The starting design is a 125-residue nanobody with no reliably predicted position on its target, an NAD(P)H-binding protein from Peribacillus. Every structure and binding outcome here comes from computation, not measurement.

Target: MDKNGAIKLVDAAKKNGIERFVMLSSFGSDNPEQAQEGMRHYLEAKHDADEYLKASELTYTIVRPVTLTNEQAIGKIFADEKVDHTNKSIPRTDVAAVLAQSVIEEKTFNKTFKIFSGTLRIKEALNNI

Starting nanobody: EVQLLESGGGLVQPGGSLRLSCAASGRTSNILLMGWFRQAPGKGREFVATIVVEMGITYYGDSVKGRFTISRDNSKNTAYLQMNSLRAEDTAVYYCAAPADLDLGSVADLIYTYWGQGTQVTVSS

A model of the two together, with the target as the first chain:
């Protein structure tokens, strides 16, 4: 989803009285200028959406996954605010579980962090941010 | 496009039970999560429950944990919210929600994109 789509959904959340907002972004959206040329416009759009949400006064969580796969979820991840590079991936259902847990996980409130498959159970990984 | 339709709301006495349904239609094959939210008069929307469709893992807001149960019938694309031990503070419009599709190599920007129109639950003597 691009910046315009994110703006519409953030604005709709505010109109409907939603104060808690969890957004799926992308691993490289913090440094789109470092991306390969084919990815730069995509990551710039993600970056702009991230910044719009951060400025919105919602209690946000922004999750930046690596490449998603259709492999079976294992319920174990790595999560950190500062990861510069990795070749890892993450099953789509593990990402969905991270998004679901983040709604209620106070350690993720007003946080932006990166995820990929790892060794910690999701709740444990999110509590270590 | 996904359409969500809630049903099962109504008037119930304190301590009673009620079961809400959320039927999903349209492009439902990639729905990974289904959730329930509620909004009482003069308050913001509150998270109630979510189910991870494939794994069956459930999450609950603190105010309903132990009293409410979310479940799903995969054959009907329907999520249910069983509400037991109802209290006056459970009075609200209850909304079903689902995120936009995730596909391989793509990243969804928002977790809950599709919303139902809501069903009223009133807990009163």
């Amino acid at each position: 989803m691009d910046k315009n789509g994110a703006i519409k959904l953030v604005d709709a959340a505010k109109k409907n009285g939603i104060e808690r907002f969890v957004m799926l972004s992308s691993f490289g959206s913090d440094n789109p200028e470092q991306a390969q040329e084919g990815m730069r416009h995509y990551l710039e759009a993600k970056h702009d959406a991230d910044e719009y949400l951060k400025a919105s006064e919602l209690t946000y969580t922004i999750v930046r996954p690596v490449t998603l796969t259709n492999e079976q979820a294992i319920g174990k991840i790595f999560a950190d605010e500062k990861v510069d590079h990795t070749n890892k991936s993450i099953p789509r259902t593990d990402v969905a579980a991270v998004l679901a847990q983040s709604v209620i996980e106070e350690k993720t409130f007003n946080k932006t962090f990166k995820i990929f498959s790892g060794t910690l159970r999701i709740k444990e990984a999110l509590n270590n941010i | 496009e996904v359409q969500l339709l809630e049903s099962g709301g109504g008037l119930v006495q304190p301590g009673g039970s009620l079961r809400l349904s959320c039927a999903a239609s349209g492009r439902t094959s990639n729905i990974l999560l289904m959730g329930w939210f509620r909004q009482a008069p003069g308050k913001g929307r509150e998270f109630v429950a979510t189910i991870v469709v494939e794994m069956g893992i459930t999450y609950y807001g603190d105010s309903v944990k132990g009293r409410f149960t979310i479940s799903r019938d995969n054959s009907k694309n329907t999520a249910y919210l069983q509400m037991n031990s109802l209290r006056a503070e459970d009075t609200a419009v209850y909304y079903c929600a689902a995120p936009a599709d995730l596909d391989l190599g793509s990243v969804a920007d928002l977790i809950y994109t599709y919303w139902g129109q809501g069903t009223q639950v009133t807990v009163s003597s």

Numbering runs sequentially along each chain, without an antibody scheme. All mutations are in the binder, and each mutant is compared with the parent sequence, the best design so far.

Q: Leu32 in binding loop CDR1 and Ser106 in CDR3 have no assignable contacts. Is the L32I/S106N mutant worse at binding than the parent sequence?

A: Yes, it is predicted to be worse. It also lacks a dependable pose, so contacts cannot explain why.

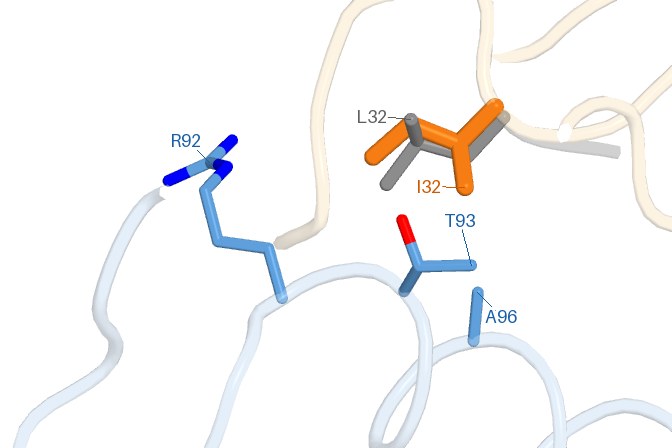
L32I near target Arg92 and Ala96, with the old side chain gray, the new one orange and target residues blue. In every panel, a dashed line is a polar contact in that particular model; some don't hold up in repeat predictions, and the text doesn't count them.

Q: Leu104 in CDR3 likewise has no known partner. True or false: L104Y makes a weaker binder.

A: False, predicted binding improves, and the mutation is kept. The nanobody takes a definite pose, with a backbone hydrogen bond from Tyr104 to target Tyr42. Leucine has the same backbone, so the ring may help indirectly by settling the loop.

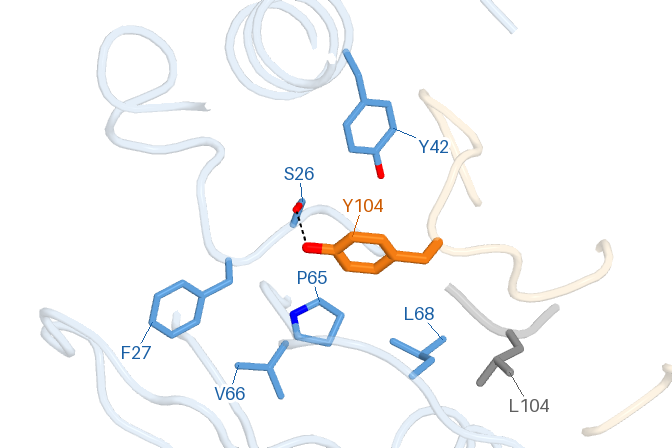
L104Y near target Phe27 and Tyr42, with the old binder overlaid on the new pose.

Q: Val52 in CDR2 rests against target Ala97. How would V52M change engagement?

A: It greatly weakens predicted engagement. No reliable pose remains, perhaps because methionine is too long to fit against this helix.

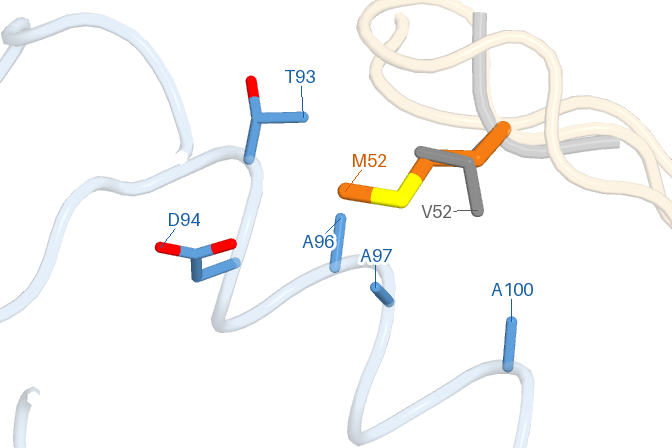
V52M overlaid on the earlier pose, near target Ala96 and Ala97.

Q: Binder Leu102 touches target Leu24, Ala96 and Leu99 and makes a backbone hydrogen bond to Arg92, while binder Ser106 makes one to target Lys46. Is L102K/S106G worse than the parent sequence?

A: Yes, it is predicted to be far worse. Its placement becomes uncertain. Burying a charge among nonpolar residues is probably costly, though glycine may also loosen the loop.

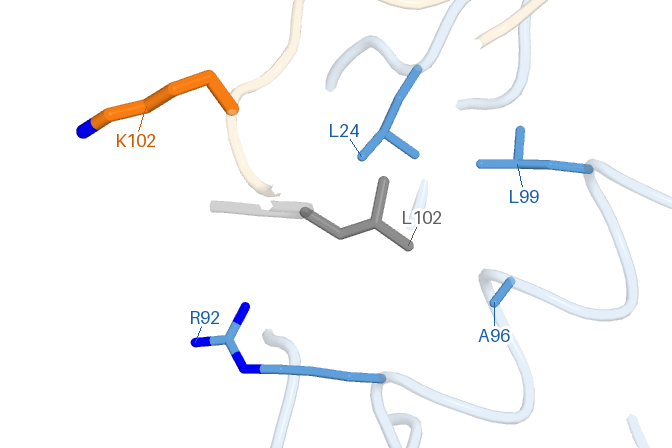
L102K overlaid on the earlier pose, near target Leu24, Ala96 and Leu99.

Q: Leu33 in CDR1 lies on target Ala96 and Ala100. True or false: L33K weakens binding.

A: True, predicted binding falls sharply. The defined pose is lost, plausibly because alanine methyl groups cannot compensate for lysine's charge.

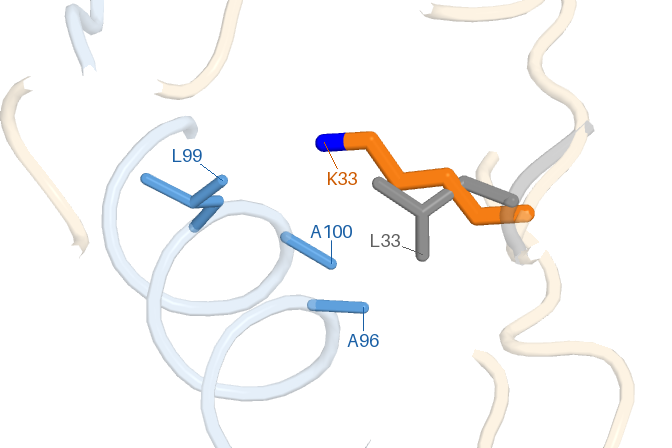
L33K overlaid on the earlier pose, near target Ala96 and Ala100.

Q: Met55 in CDR2 touches target Ala73 and Thr93. Asp109 in CDR3 lies against target Leu24, their backbones hydrogen bonded. How would M55I/D109G change engagement?

A: It strengthens predicted engagement, and both mutations join L104Y. Ile55 retains target Thr93, while Gly109 pairs its backbone with target Met23. Removing a charge beside this nonpolar strand may help, but neither mutation is tested alone.

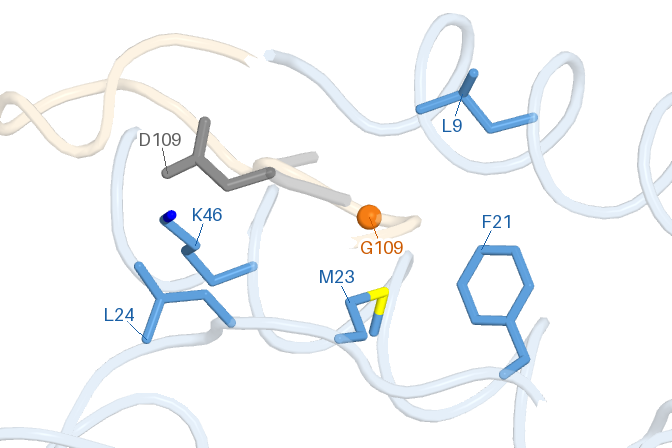
D109G near target Met23 and Leu24.

Q: Val107 in CDR3 contacts target Met1 and Asp2. Is V107L worse at binding than the parent sequence?

A: Yes, far worse in the prediction. Leucine keeps those partners and adds target Lys46, but the binder's framework Arg45 loses target Ile18. The longer side chain may shift the whole nanobody.

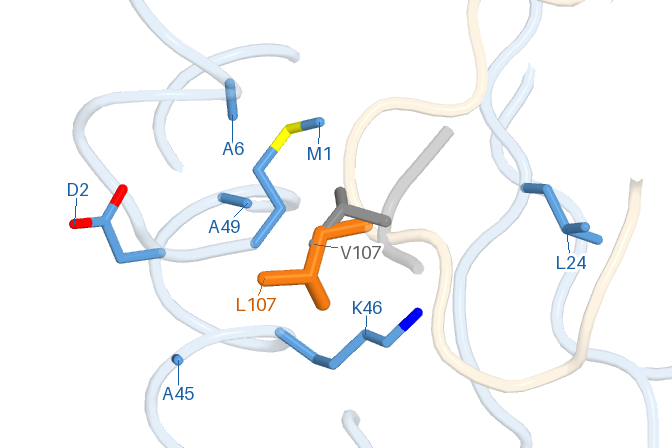
V107L near target Met1, Asp2 and Lys46.

Q: Binder Ser106 has a backbone hydrogen bond to target Lys46. True or false: S106P makes a weaker binder.

A: True, it is expected to be much weaker. No trustworthy pose emerges, suggesting that proline's rigid ring cannot support the loop shape that serine allows.

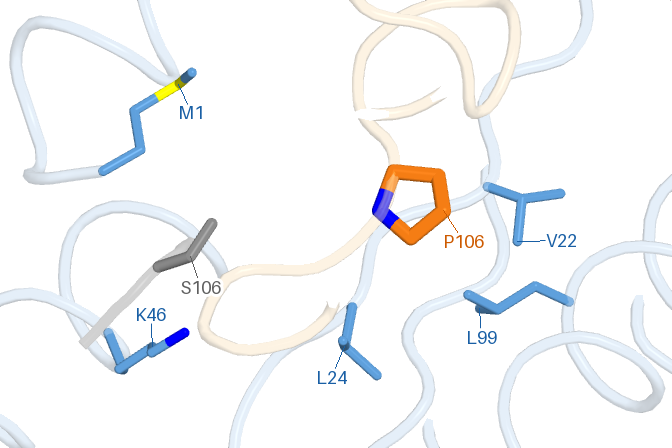
S106P overlaid on the earlier pose, near target Leu24 and Lys46.

Q: Tyr59 in CDR2 covers target Ala100, Gln101 and Ile104. How would Y59F change engagement?

A: Modelled engagement drops steeply. The ring loses target Ile104, and binder Arg45 and Trp115 both leave target Ile18, although binder Ile55 gains target Ala73. Only a hydroxyl is removed, so that group may help set the nanobody's tilt.

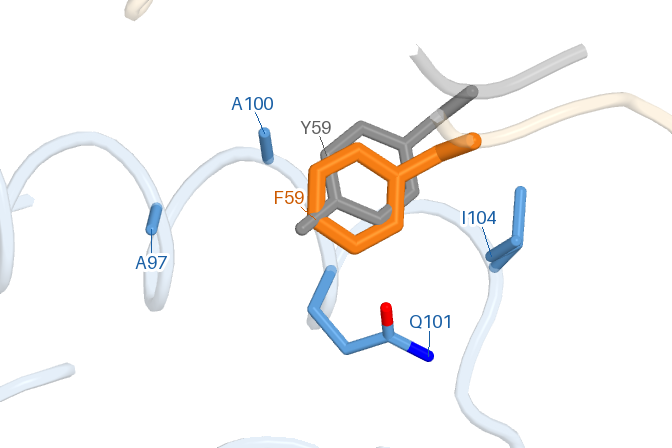
Y59F near target Ala100, Gln101 and Ile104.

Q: Binder Leu32 leans on target Arg92 and Ala96, and binder Val107 on target Met1 and Asp2. Is L32F/V107W worse than the parent sequence?

A: Yes, predicted binding is worse. Phe32 keeps only target Arg92, and Trp107 merely grazes target Leu24, Ser25 and Lys46. Either ring could be too bulky.

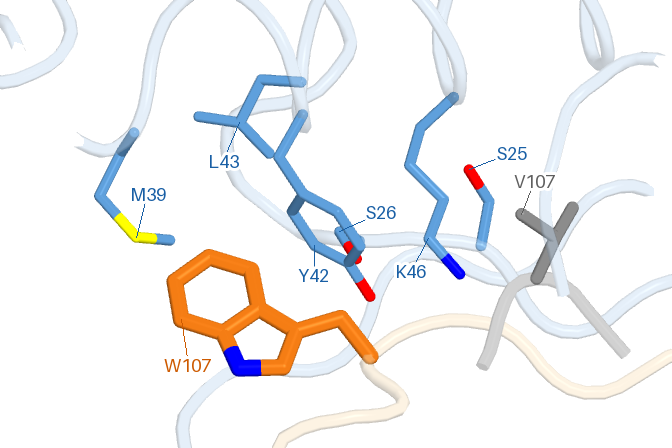
V107W near target Ser25 and Lys46, with the old binder overlaid on the new pose.

Q: Binder Ser106 still bonds through its backbone to target Lys46. True or false: S106V weakens binding.

A: True, computed binding weakens. Valine finds no lasting partner, and neighboring Val107 loses target Met1. A branched, nonpolar side chain probably reshapes the loop.

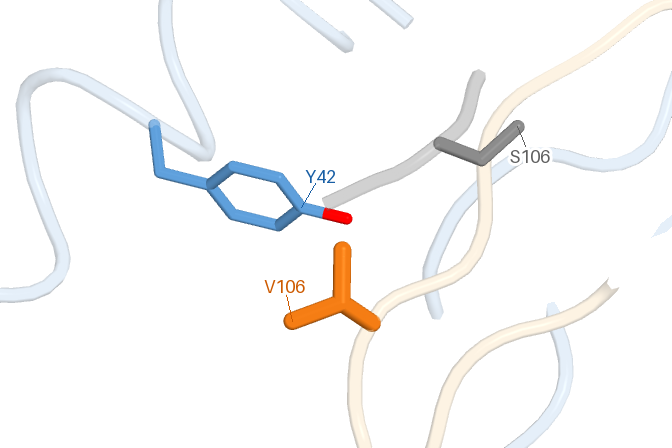
S106V near target Tyr42, with the old binder overlaid on the new pose.

Q: Binder Leu33 now touches target Ala96, while binder Val107 meets target Met1 and Asp2. How would L33I/V107F change engagement?

A: It greatly weakens predicted engagement. The nanobody can no longer be placed reliably. Extra bulk at 107 would fit the earlier results, but the altered branching at 33 may contribute.

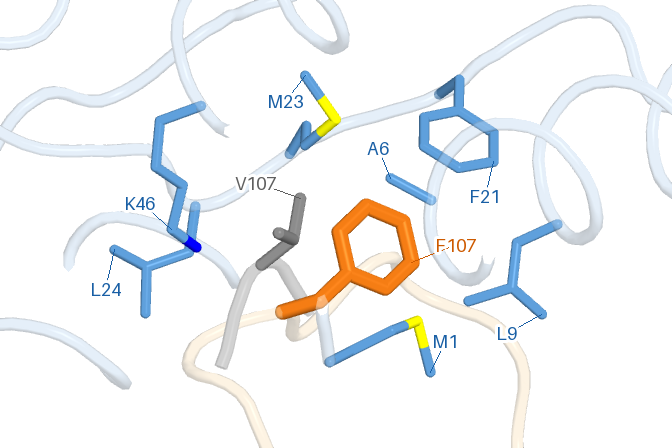
V107F near target Met1, Ala6 and Leu24.

Q: Ile111 in CDR3 pairs its backbone with target Val22 and presses against target Leu99. Is I111D worse than the parent sequence?

A: Yes, it is predicted to be far worse. Aspartate loses both contacts and sits by target Leu9 and Phe21 instead. This nonpolar patch probably cannot replace the water that a carboxylate gives up.

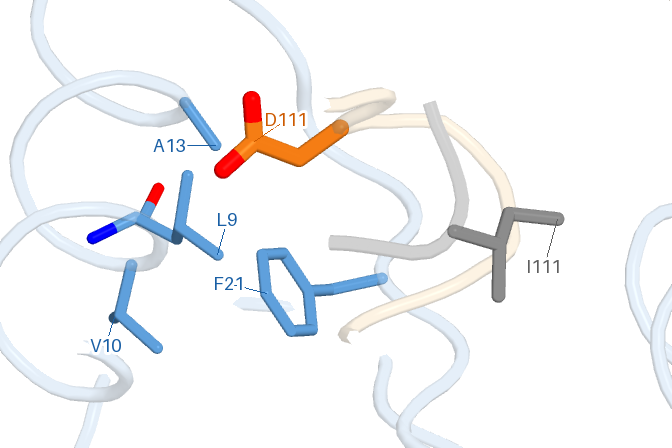
I111D near target Leu9 and Phe21, with the old binder overlaid on the new pose.

Q: S106A removes just the hydroxyl from binder Ser106, whose backbone bonds to target Lys46. True or false: it makes a weaker binder.

A: True, much weaker by prediction. Alanine only brushes target Phe21 and Val22, and binder Val107 loses target Met1. With proline and valine also unfavorable, serine's hydroxyl seems to support the loop's shape.

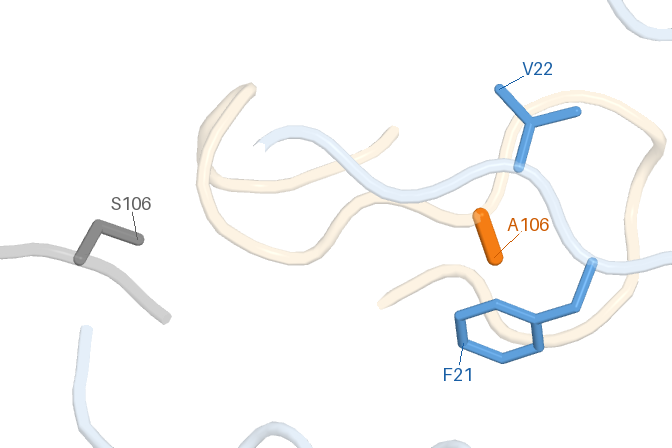
S106A near target Phe21 and Val22, with the old binder overlaid on the new pose.

Q: Binder Leu32 sits against target Arg92 and Ala96. How would L32D change engagement?

A: It strengthens predicted engagement and enters the parent sequence. Asp32 forms a salt bridge with target Arg92, and binder Val52 gains target Ala96. Unlike the aspartate at 111, this one meets an opposite charge, which likely explains the benefit.

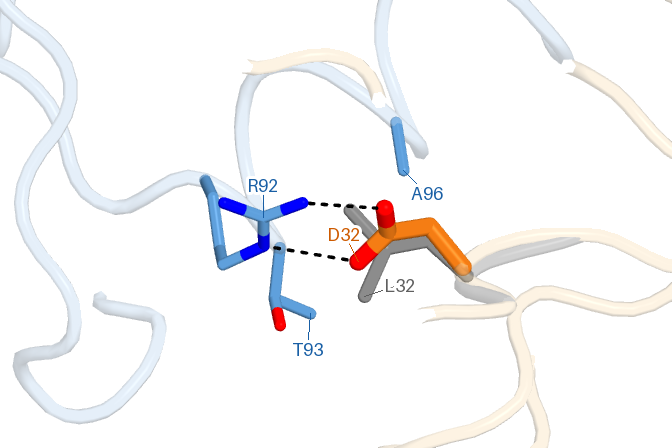
L32D near target Arg92, Thr93 and Ala96.

Q: Binder Leu102 nestles among target Leu24, Ala96 and Leu99. Is L102Y worse than the parent sequence?

A: Yes, modelled binding is far worse. The pose becomes unreliable, perhaps because this hollow cannot hold a broad ring with a polar tip.

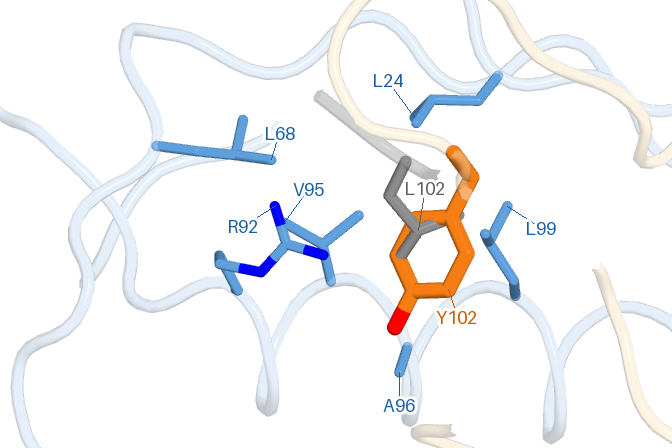
L102Y near target Leu24, Ala96 and Leu99.

Q: Binder Val107 now contacts target Met1 and Ala6. True or false: V107L weakens binding in this parent sequence.

A: True, predicted binding weakens. Leucine touches target Met1, Asp2, Ala45 and Lys46 but leaves Ala6. Reaching more residues apparently does not make up for valine's compact fit.

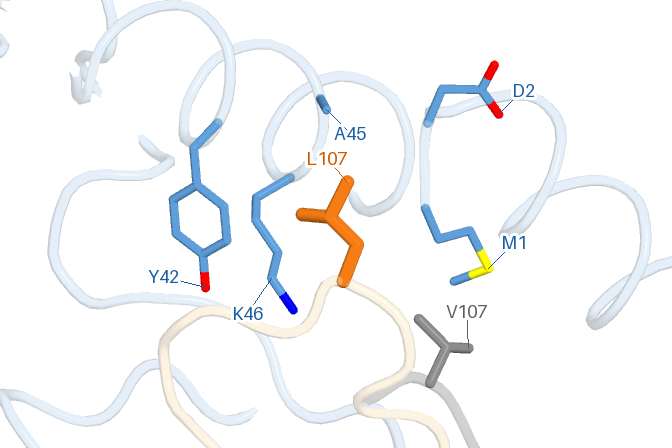
V107L near target Met1, Ala45 and Lys46, with the old binder overlaid on the new pose.

Q: L102V shortens the binder side chain that meets target Leu24, Ala96 and Leu99. How would it change engagement?

A: Predicted engagement weakens severely. There is no dependable pose, and valine is probably too short to fill the space that leucine occupies.

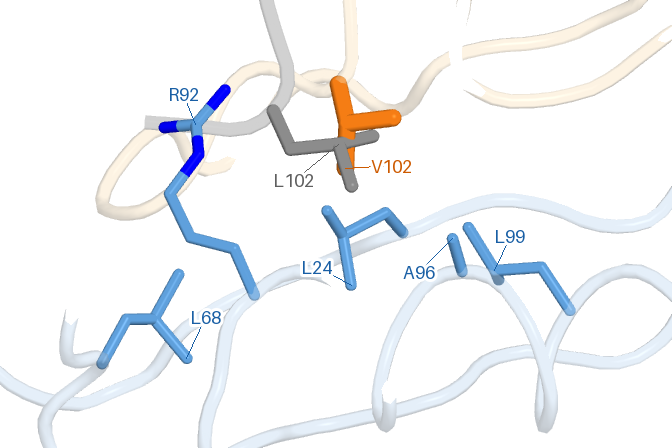
L102V near target Leu24, Ala96 and Leu99.

The best design carries L32D, M55I, L104Y and D109G. It has a confidently modelled interface and is predicted to bind far better than the start.

Final nanobody: EVQLLESGGGLVQPGGSLRLSCAASGRTSNIDLMGWFRQAPGKGREFVATIVVEIGITYYGDSVKGRFTISRDNSKNTAYLQMNSLRAEDTAVYYCAAPADLDYGSVAGLIYTYWGQGTQVTVSS

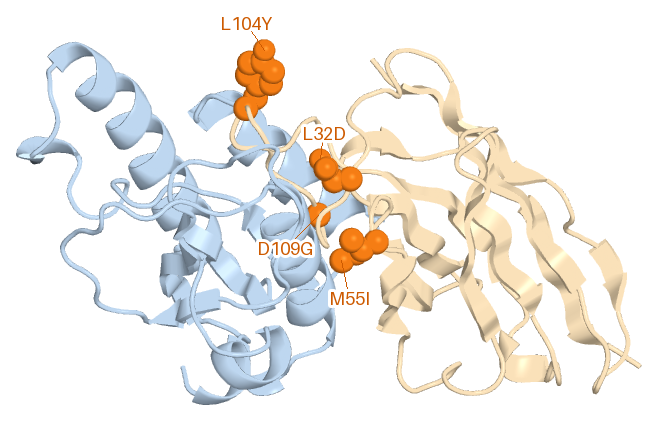
The final complex, with the target pale blue, the binder pale orange and the changed side chains as orange spheres.

Against this target, the predictions favor closely sized nonpolar side chains along its helices and strands. Binder Leu102 fits among target Leu24, Ala96 and Leu99, and binder Ile111 covers target Val22 and Leu99. Binder Leu33 and Val52 meet the helix around target Ala96, while compact binder Val107 sits on target Met1 and Ala6. Negative charge is favored beside target Arg92, which forms salt bridges with binder Asp32, Asp101 and Asp103. The framework contributes too, with binder Arg45 and Trp115 on target Ile18 and binder Phe47 on target Val103 and Ile104.

The predictions also favor keeping binder Tyr59, hydroxyl included, and the Ile55/Gly109 pair. Binder Tyr104 and Ser106 are preferred even without steady target contacts in the final model, possibly because they shape CDR3. The changes to avoid are charges on the nonpolar patches, extra bulk at binder positions 52 and 107, and a larger or smaller replacement for binder Leu102.